The target is a putative plasmid stability protein from Cyanophyceae, or possibly one domain of it.

Target sequence: MSYSVFLAPAAERQLKKLPNKVKAQIVPILKTLTDDPHPSGSAKLKGAEDLWKIRKGAYRVIYQIQDKKLTILVVNIAHRRDVYKDKS

The binder is a nanobody, with binding loops CDR1, CDR2 and CDR3. Both chains are numbered sequentially, without an antibody numbering scheme.

Starting nanobody: DVQLVESGGGLVQPGGSLRLSCAASESISEFNTLAWYRQGPGEQRELVAVIGLFGSKIYADSVKGRFTISRDNAKNMVYLLMSNLRPEDTAVYYCNRFEGGPWGQGTQVTVSS

Predicted structure:
Amino acid sequence: MSYSVFLAPAAERQLKKLPNKVKAQIVPILKTLTDDPHPSGSAKLKGAEDLWKIRKGAYRVIYQIQDKKLTILVVNIAHRRDVYKDKS
Amino acid sequence: DVQLVESGGGLVQPGGSLRLSCAASESISEFNTLAWYRQGPGEQRELVAVIGLFGSKIYADSVKGRFTISRDNAKNMVYLLMSNLRPEDTAVYYCNRFEGGPWGQGTQVTVSS
């Protein structure tokens, strides 16, 4: 079963800003989601509807799964302590 | 700041085909989520197709099986191949980043016998 994977605008910008070394570690994780929306190390985000997370080092990927549409929307890729988006 | 310019629209008969083109002002890559939208007379703009990572594509139910989104990153182009066109496909078609910024002029597609 194959999932479609899309980056929301915030995730697109965040991925672009990552150091190349970190990007090279994150992109394979995103590709894994096409085949397995619940890879090892994934966990449901408590208190949030249909959101999941995967950590890689000091970074985490937050994504939404729409099983009926076989779609994953990546909503955030950020340093675990760098949650600037909703503070403005 | 990527500008996207649509072209390729025109007048076609029901059952006909058209290929729309979208030229980007800057390099695009697989990490850009790009989409086609359309707005019919008196209608709200609606999402038609999205292209994302790893060959991912999504289509509105109304166009599934008839339309194909694609891109050529080397040419900075996004395409919408429209087949088996119907009068209800008549609209101005827009290319943009998914949930992106300012809209371009669009390209008119008119399906009429």

The target site spans a strand from Ser4 to Leu7, strand residues Thr71 and Leu73, and helical stretches from Pro9 to Lys16 and Lys23 to Thr34. Every structure and binding outcome here is computed rather than measured. Each step mutates the baseline, the best binder so far, and is compared with it.

## Step 1: Positions 32 and 33

Does mutating asparagine 32 to threonine and threonine 33 to serine make a better binder?

Prediction: No, a worse one. In CDR1, Thr32 keeps the hydrogen bond to target Glu12. Ser33 still lies against target Phe6 but loses the hydrogen bond to the Leu7 backbone, a plausible cost. The baseline stays.

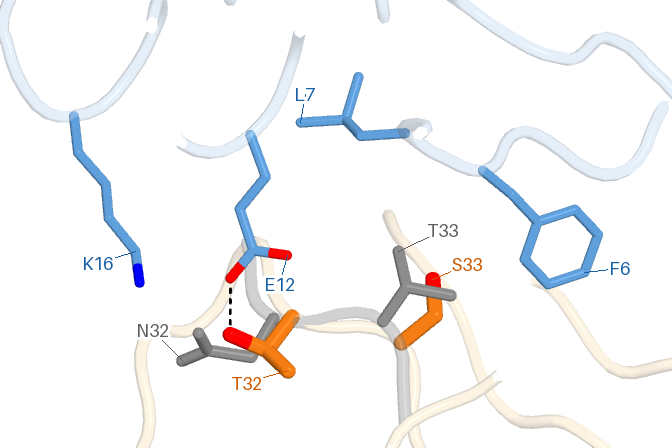
Binder Thr32 and Ser33 near target Phe6, Leu7, Glu12 and Lys16, with old side chains gray, new ones orange and target residues blue. In every panel, a dashed line is a polar contact in that particular model; only those that persist from model to model count as bonds in the text.

## Step 2: Positions 29 and 99

Would binding be better or worse after changing serine 29 to aspartate and glutamate 99 to leucine?

Prediction: Better. In CDR3, Leu99 keeps the contact with target Pro9 and adds Leu73, nonpolar partners that probably suit leucine better than a charge. Asp29 in CDR1 only grazes target Lys16. Nearby, binder Phe98 now meets target Phe6. Both mutations enter the baseline.

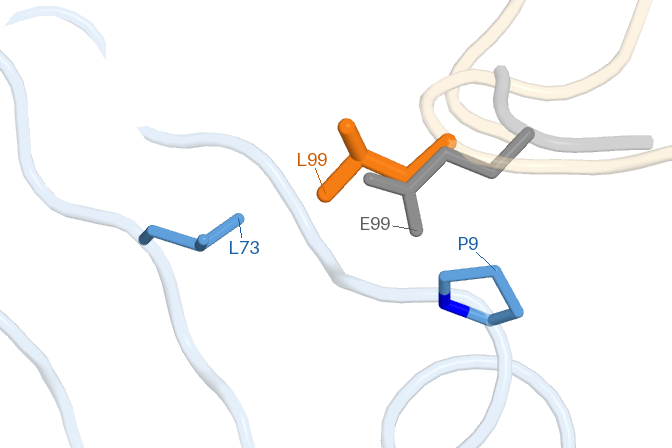
Glutamate 99 to leucine, beside target Pro9 and Leu73.

## Step 3: Positions 33, 54 and 97

Is there any benefit from threonine 33 to asparagine, phenylalanine 54 to methionine and arginine 97 to serine?

Prediction: None, a severe liability. No reliable complex emerges. In the baseline, Thr33 hydrogen-bonds to target Leu7 and Glu12, Phe54 of CDR2 rests on target Val27, Leu30, Lys31 and Thr34, and Arg97 forms a salt bridge with Glu12. Disturbing any of these could matter.

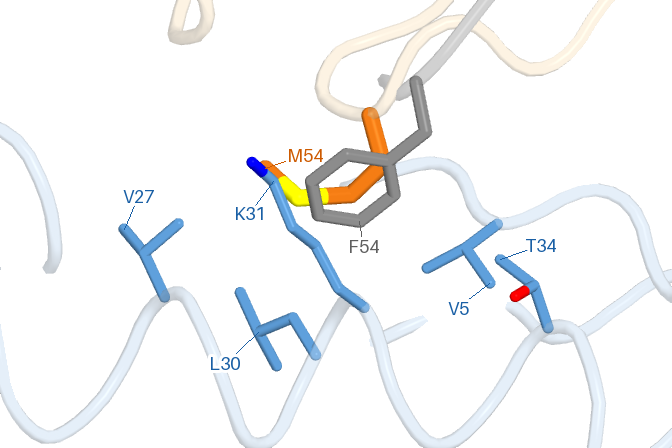
Phenylalanine 54 to methionine, beside target Val5, Val27, Leu30, Lys31 and Thr34.

## Step 4: Positions 56 and 99

Do serine 56 to aspartate and leucine 99 to aspartate strengthen or weaken the grip?

Prediction: They weaken it greatly. The model cannot place this variant with confidence. Ser56 in CDR2 normally hydrogen-bonds to the target's Val5 backbone, and Leu99 covers target Pro9 and Leu73. Burying charges at such spots is likely costly, since it strips away their water.

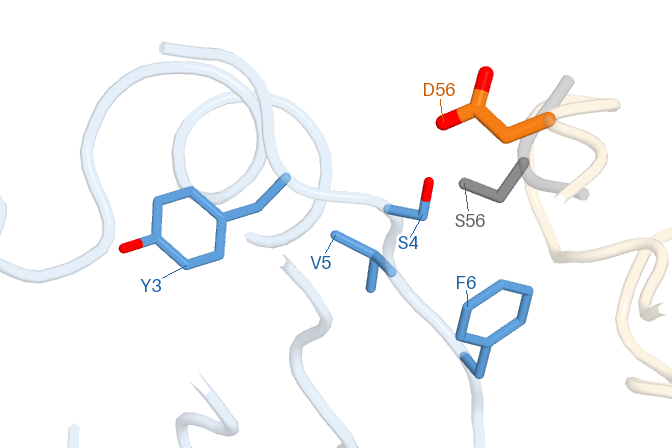
Serine 56 to aspartate, beside target Tyr3, Ser4, Val5 and Phe6.

## Step 5: Positions 29 and 53

Do aspartate 29 to phenylalanine and leucine 53 to asparagine give a gain in binding?

Prediction: No, a large loss. The binder's placement becomes uncertain. Asp29 has little contact to lose, whereas Leu53 in CDR2 pairs backbones with target Val5 and leans on Leu7. A polar side chain may fit poorly there, though neither mutation is tested alone.

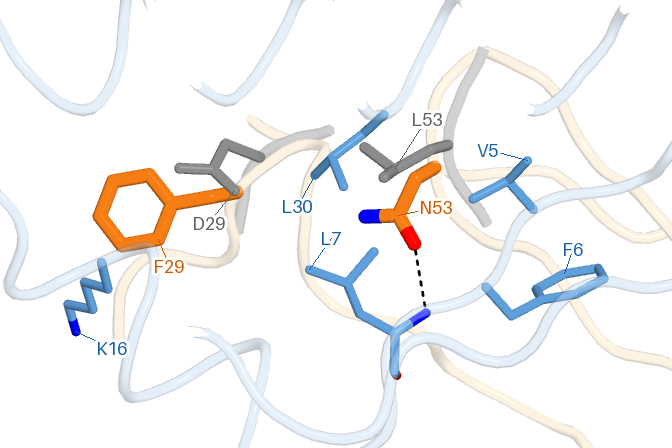
Binder Asn53 and Phe29, with target Val5, Phe6, Leu7, Lys16 and Leu30.

## Step 6: Positions 51, 97 and 100

Do isoleucine 51 to tyrosine, arginine 97 to tyrosine and glycine 100 to valine make the association less stable?

Prediction: Yes, much less stable. Tyr97 only brushes target Glu12, giving up the salt bridge, which may explain part of the drop. Tyr51, like isoleucine, hardly reaches target Phe6. Val100 settles against target Pro9 and binder Asp29 pairs with target Lys16, but these gains do not compensate.

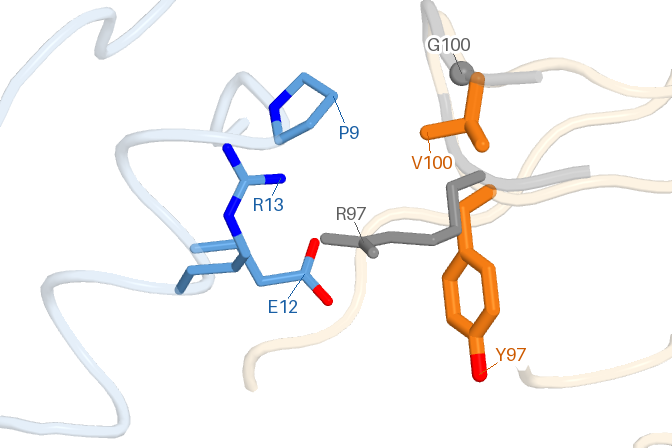
Binder Tyr97 and Val100, with target Pro9, Glu12 and Arg13.

## Step 7: Positions 32, 53 and 98

Is the binder better with asparagine 32 to lysine, leucine 53 to tyrosine and phenylalanine 98 to methionine?

Prediction: No, far worse. No dependable binding arrangement is found. Lysine replaces a hydrogen-bond partner of target Glu12, tyrosine may crowd the spot beside target Leu7, and methionine removes a ring from target Phe6 and Leu73. Their effects cannot be separated.

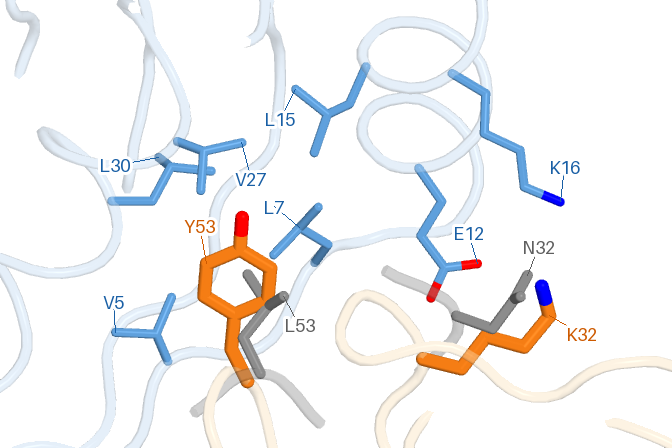
Binder Tyr53 and Lys32, with target Val5, Leu7, Glu12, Leu15, Lys16, Val27 and Leu30.

## Step 8: Positions 33, 54 and 98

Would binding improve or worsen after threonine 33 to valine, phenylalanine 54 to tyrosine and phenylalanine 98 to glutamine?

Prediction: It worsens sharply. The modelled complex is unreliable. Valine lacks the hydroxyl that threonine can offer the target's Leu7 backbone. The other mutations bring polar groups to largely nonpolar contacts, around target Val27 and Leu30 for Tyr54, and Phe6 and Leu73 for Gln98. Each mismatch could contribute.

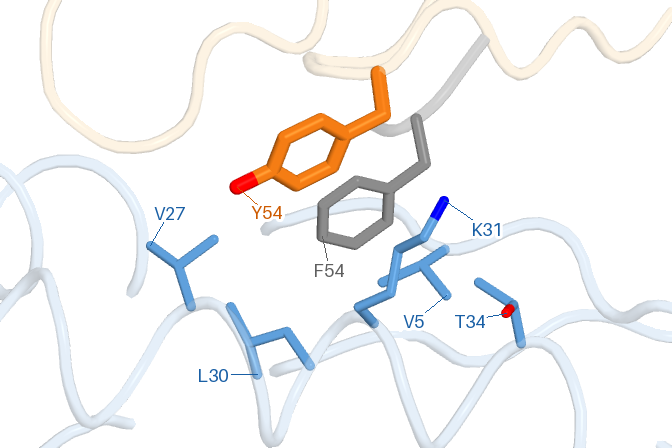
Phenylalanine 54 to tyrosine, laid onto the baseline's pose beside target Val5, Val27, Leu30, Lys31 and Thr34.

## Step 9: Positions 32 and 97

Does binding benefit from asparagine 32 to lysine and arginine 97 to tryptophan?

Prediction: No, it suffers badly. The variant has no trustworthy placement. Both original residues engage target Glu12. Tryptophan cannot form a salt bridge, and although lysine could, target Lys16 nearby may repel it.

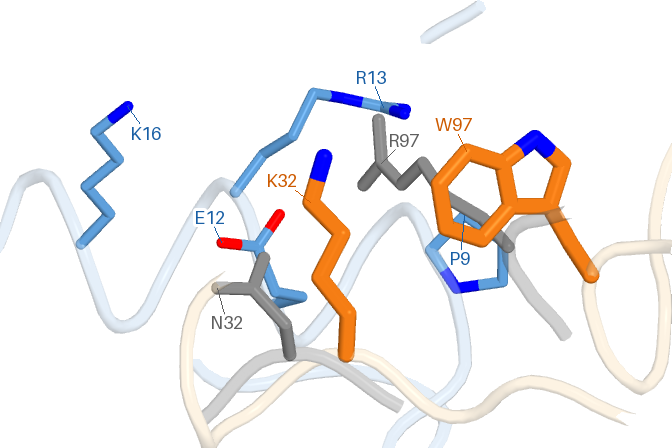
Binder Lys32 and Trp97, with target Pro9, Glu12, Arg13 and Lys16.

## Step 10: Positions 32 and 58

Do asparagine 32 to aspartate and isoleucine 58 to valine tighten or loosen the grip?

Prediction: Neither, it is essentially unchanged. Asp32 trades the hydrogen bond to target Glu12 for a salt bridge with Lys16, while sitting near Glu12's like charge, so attraction and repulsion may cancel. Val58 in CDR2 keeps target Phe6 but no longer reaches Ser4 or Thr71. Neither mutation is kept.

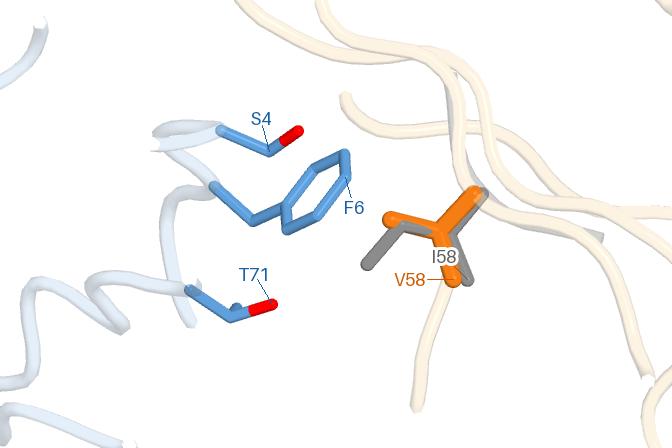
Isoleucine 58 to valine, beside target Ser4, Phe6 and Thr71.

## Step 11: Positions 31 and 32

Do phenylalanine 31 to tryptophan and asparagine 32 to tyrosine count as a gain in binding?

Prediction: No, a loss. Trp31 retains target Leu15 and Val27 but misses Lys23. Tyr32 touches target Glu12 without the hydrogen bond, and binder Leu99 slips off target Pro9. The extra bulk in CDR1 seems to buy nothing.

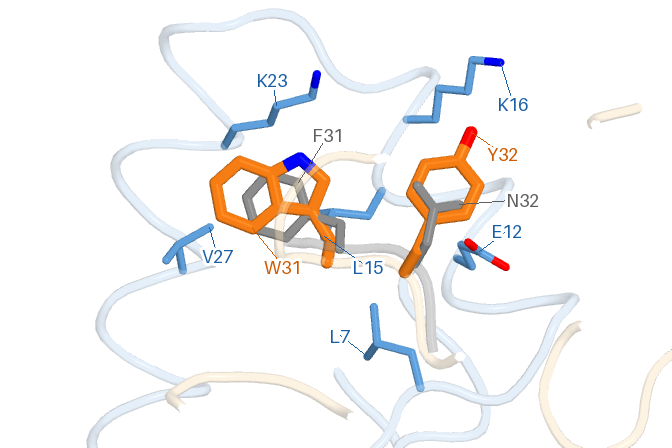
Binder Trp31 and Tyr32, with target Leu7, Glu12, Leu15, Lys16, Lys23 and Val27.

## Step 12: Positions 51 to 53

Do isoleucine 51 to valine, glycine 52 to tyrosine and leucine 53 to glycine destabilize the association?

Prediction: Yes, severely. No convincing complex results. Gly52 sits near target Val5 and Phe6, where a ring may not fit. Glycine at 53 removes the side chain that meets target Leu7 and could loosen the backbone pairing with Val5.

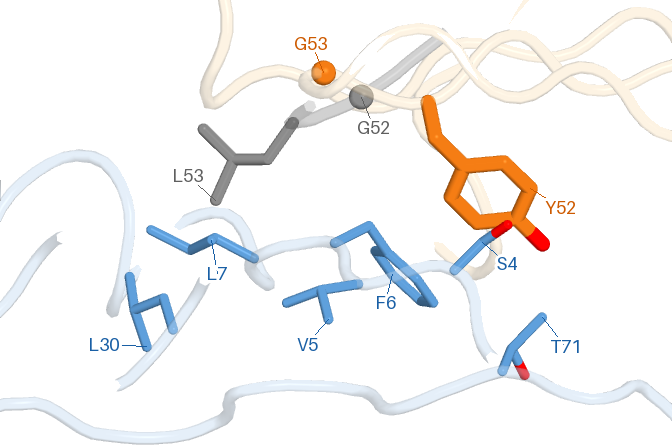
Binder Tyr52 and Gly53, with target Ser4, Val5, Phe6, Leu7, Leu30 and Thr71.

## Step 13: Positions 58 and 98

Do isoleucine 58 to asparagine and phenylalanine 98 to tyrosine make a better binder?

Prediction: Yes, far better. Isoleucine merely rests against target Ser4 and Thr71, whereas Asn58 hydrogen-bonds to both and still touches Phe6. An amide plausibly suits these hydroxyl-bearing residues. Tyr98 keeps target Phe6 and Leu73, leaving its own contribution unclear. Both mutations join the baseline.

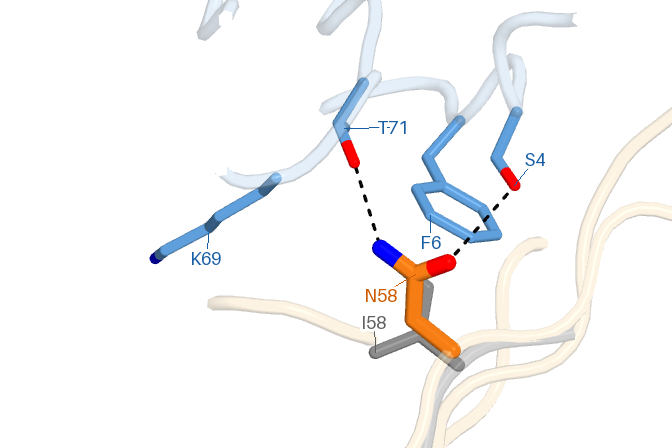
Isoleucine 58 to asparagine, beside target Ser4, Phe6, Lys69 and Thr71.

## Step 14: Positions 98 and 99

Would binding be better or worse after tyrosine 98 to phenylalanine and leucine 99 to valine?

Prediction: Much worse. Phe98 has the same partners as tyrosine, but the shorter Val99 loses target Leu73 and scarcely reaches Pro9. That lost reach may hurt, as may the missing hydroxyl at 98.

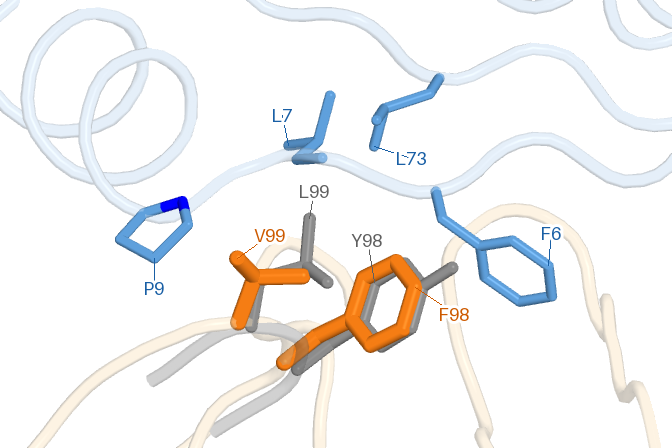
Binder Phe98 and Val99, with target Phe6, Leu7, Pro9 and Leu73.

## Step 15: Positions 31, 32 and 57

Is anything gained from phenylalanine 31 to leucine, asparagine 32 to serine and lysine 57 to isoleucine?

Prediction: Yes, binding benefits. Leu31 keeps target Leu15 and Lys23 but drops Val27. Ser32 hydrogen-bonds to target Glu12 and Lys16, as asparagine does in this baseline. Ile57 in CDR2, like lysine, only skims the target. Binder Thr33 gains packing on target Leu7 while Leu53 loses it on Val5, so the contacts offer no clear explanation. All three mutations are carried forward.

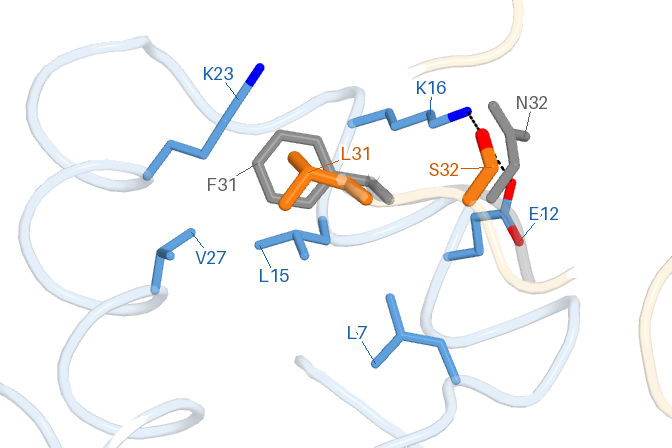
Binder Leu31 and Ser32, with target Leu7, Glu12, Leu15, Lys16, Lys23 and Val27.

## Step 16: Positions 98 and 99

Do tyrosine 98 to phenylalanine and leucine 99 to tryptophan strengthen or weaken the grip?

Prediction: They weaken it greatly. Phe98 keeps target Phe6 and Leu73, while Trp99 keeps Leu73 and adds Ala8. Contacts do not explain the drop. The mutation shared with step 14 hints that Tyr98's hydroxyl matters.

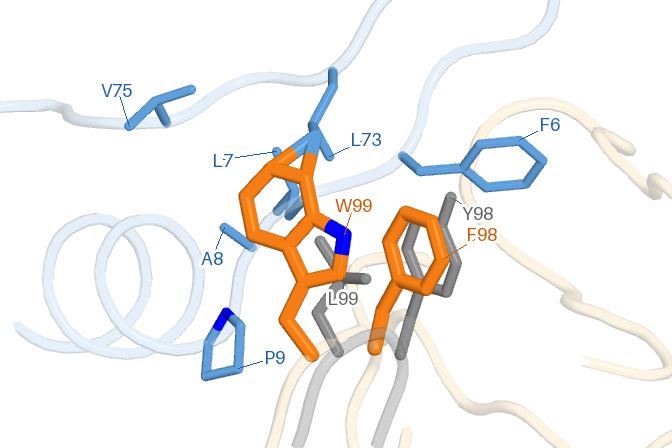
Binder Phe98 and Trp99, with target Phe6, Leu7, Ala8, Pro9, Leu73 and Val75.

## Step 17: Positions 56 and 98

Do serine 56 to methionine and tyrosine 98 to phenylalanine bring a gain in binding?

Prediction: No, a loss. Met56 reaches target Thr34 but gives up the hydrogen bond to the Val5 backbone, and Phe98 loses target Leu73. Binder Ser32 and Thr33 also lose hydrogen bonds to target Glu12 and Leu7, respectively, suggesting a shift across the interface. The baseline stays.

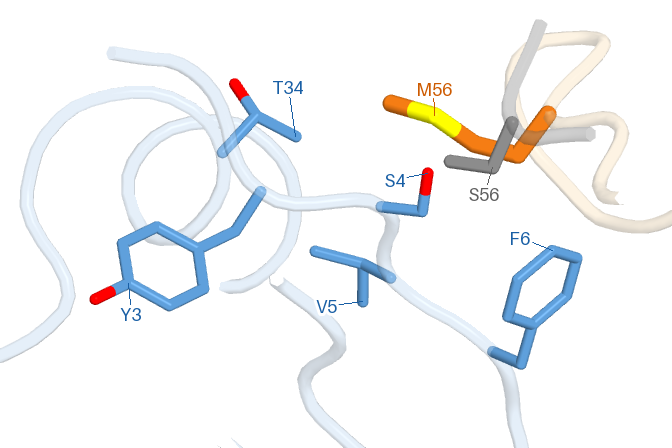
Serine 56 to methionine, beside target Tyr3, Ser4, Val5, Phe6 and Thr34.

## What this target wants

The best design comes from step 15 and is predicted to bind far better than the start, with a confidently modelled interface. It carries Asp29, Leu31, Ser32, Ile57, Asn58, Tyr98 and Leu99.

Final nanobody: DVQLVESGGGLVQPGGSLRLSCAASESIDELSTLAWYRQGPGEQRELVAVIGLFGSINYADSVKGRFTISRDNAKNMVYLLMSNLRPEDTAVYYCNRYLGGPWGQGTQVTVSS

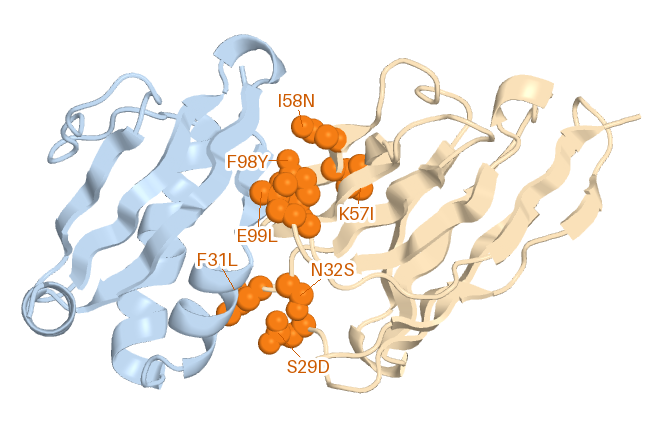
The final complex, with the target pale blue, the binder pale orange and side chains that differ from the start as orange spheres.

Although no mutation is tested alone, the predictions favor small polar side chains along the target's strands: binder Thr33 and Ser56 for the backbones of Leu7 and Val5, and Asn58 for Ser4 and Thr71. Binder Leu53 adds backbone pairing with target Val5 and nonpolar contact with Leu7.

On the nonpolar surfaces, they favor binder Phe54 against target Val27 and Leu30, Leu31 against Leu15, Tyr98 against Phe6 and Leu73, and Leu99 against Leu73. Among the charges, binder Ser32 links target Glu12 and Lys16, and Asp29 pairs with Lys16. Arg97 seems worth keeping, since every variant replacing it fares far worse, though its salt bridge to target Glu12 is absent from the final model.

The predictions argue against bulky residues at binder positions 32 and 52, replacing Ser56 or Leu53, acidic residues at 99, and giving up the tyrosine at 98.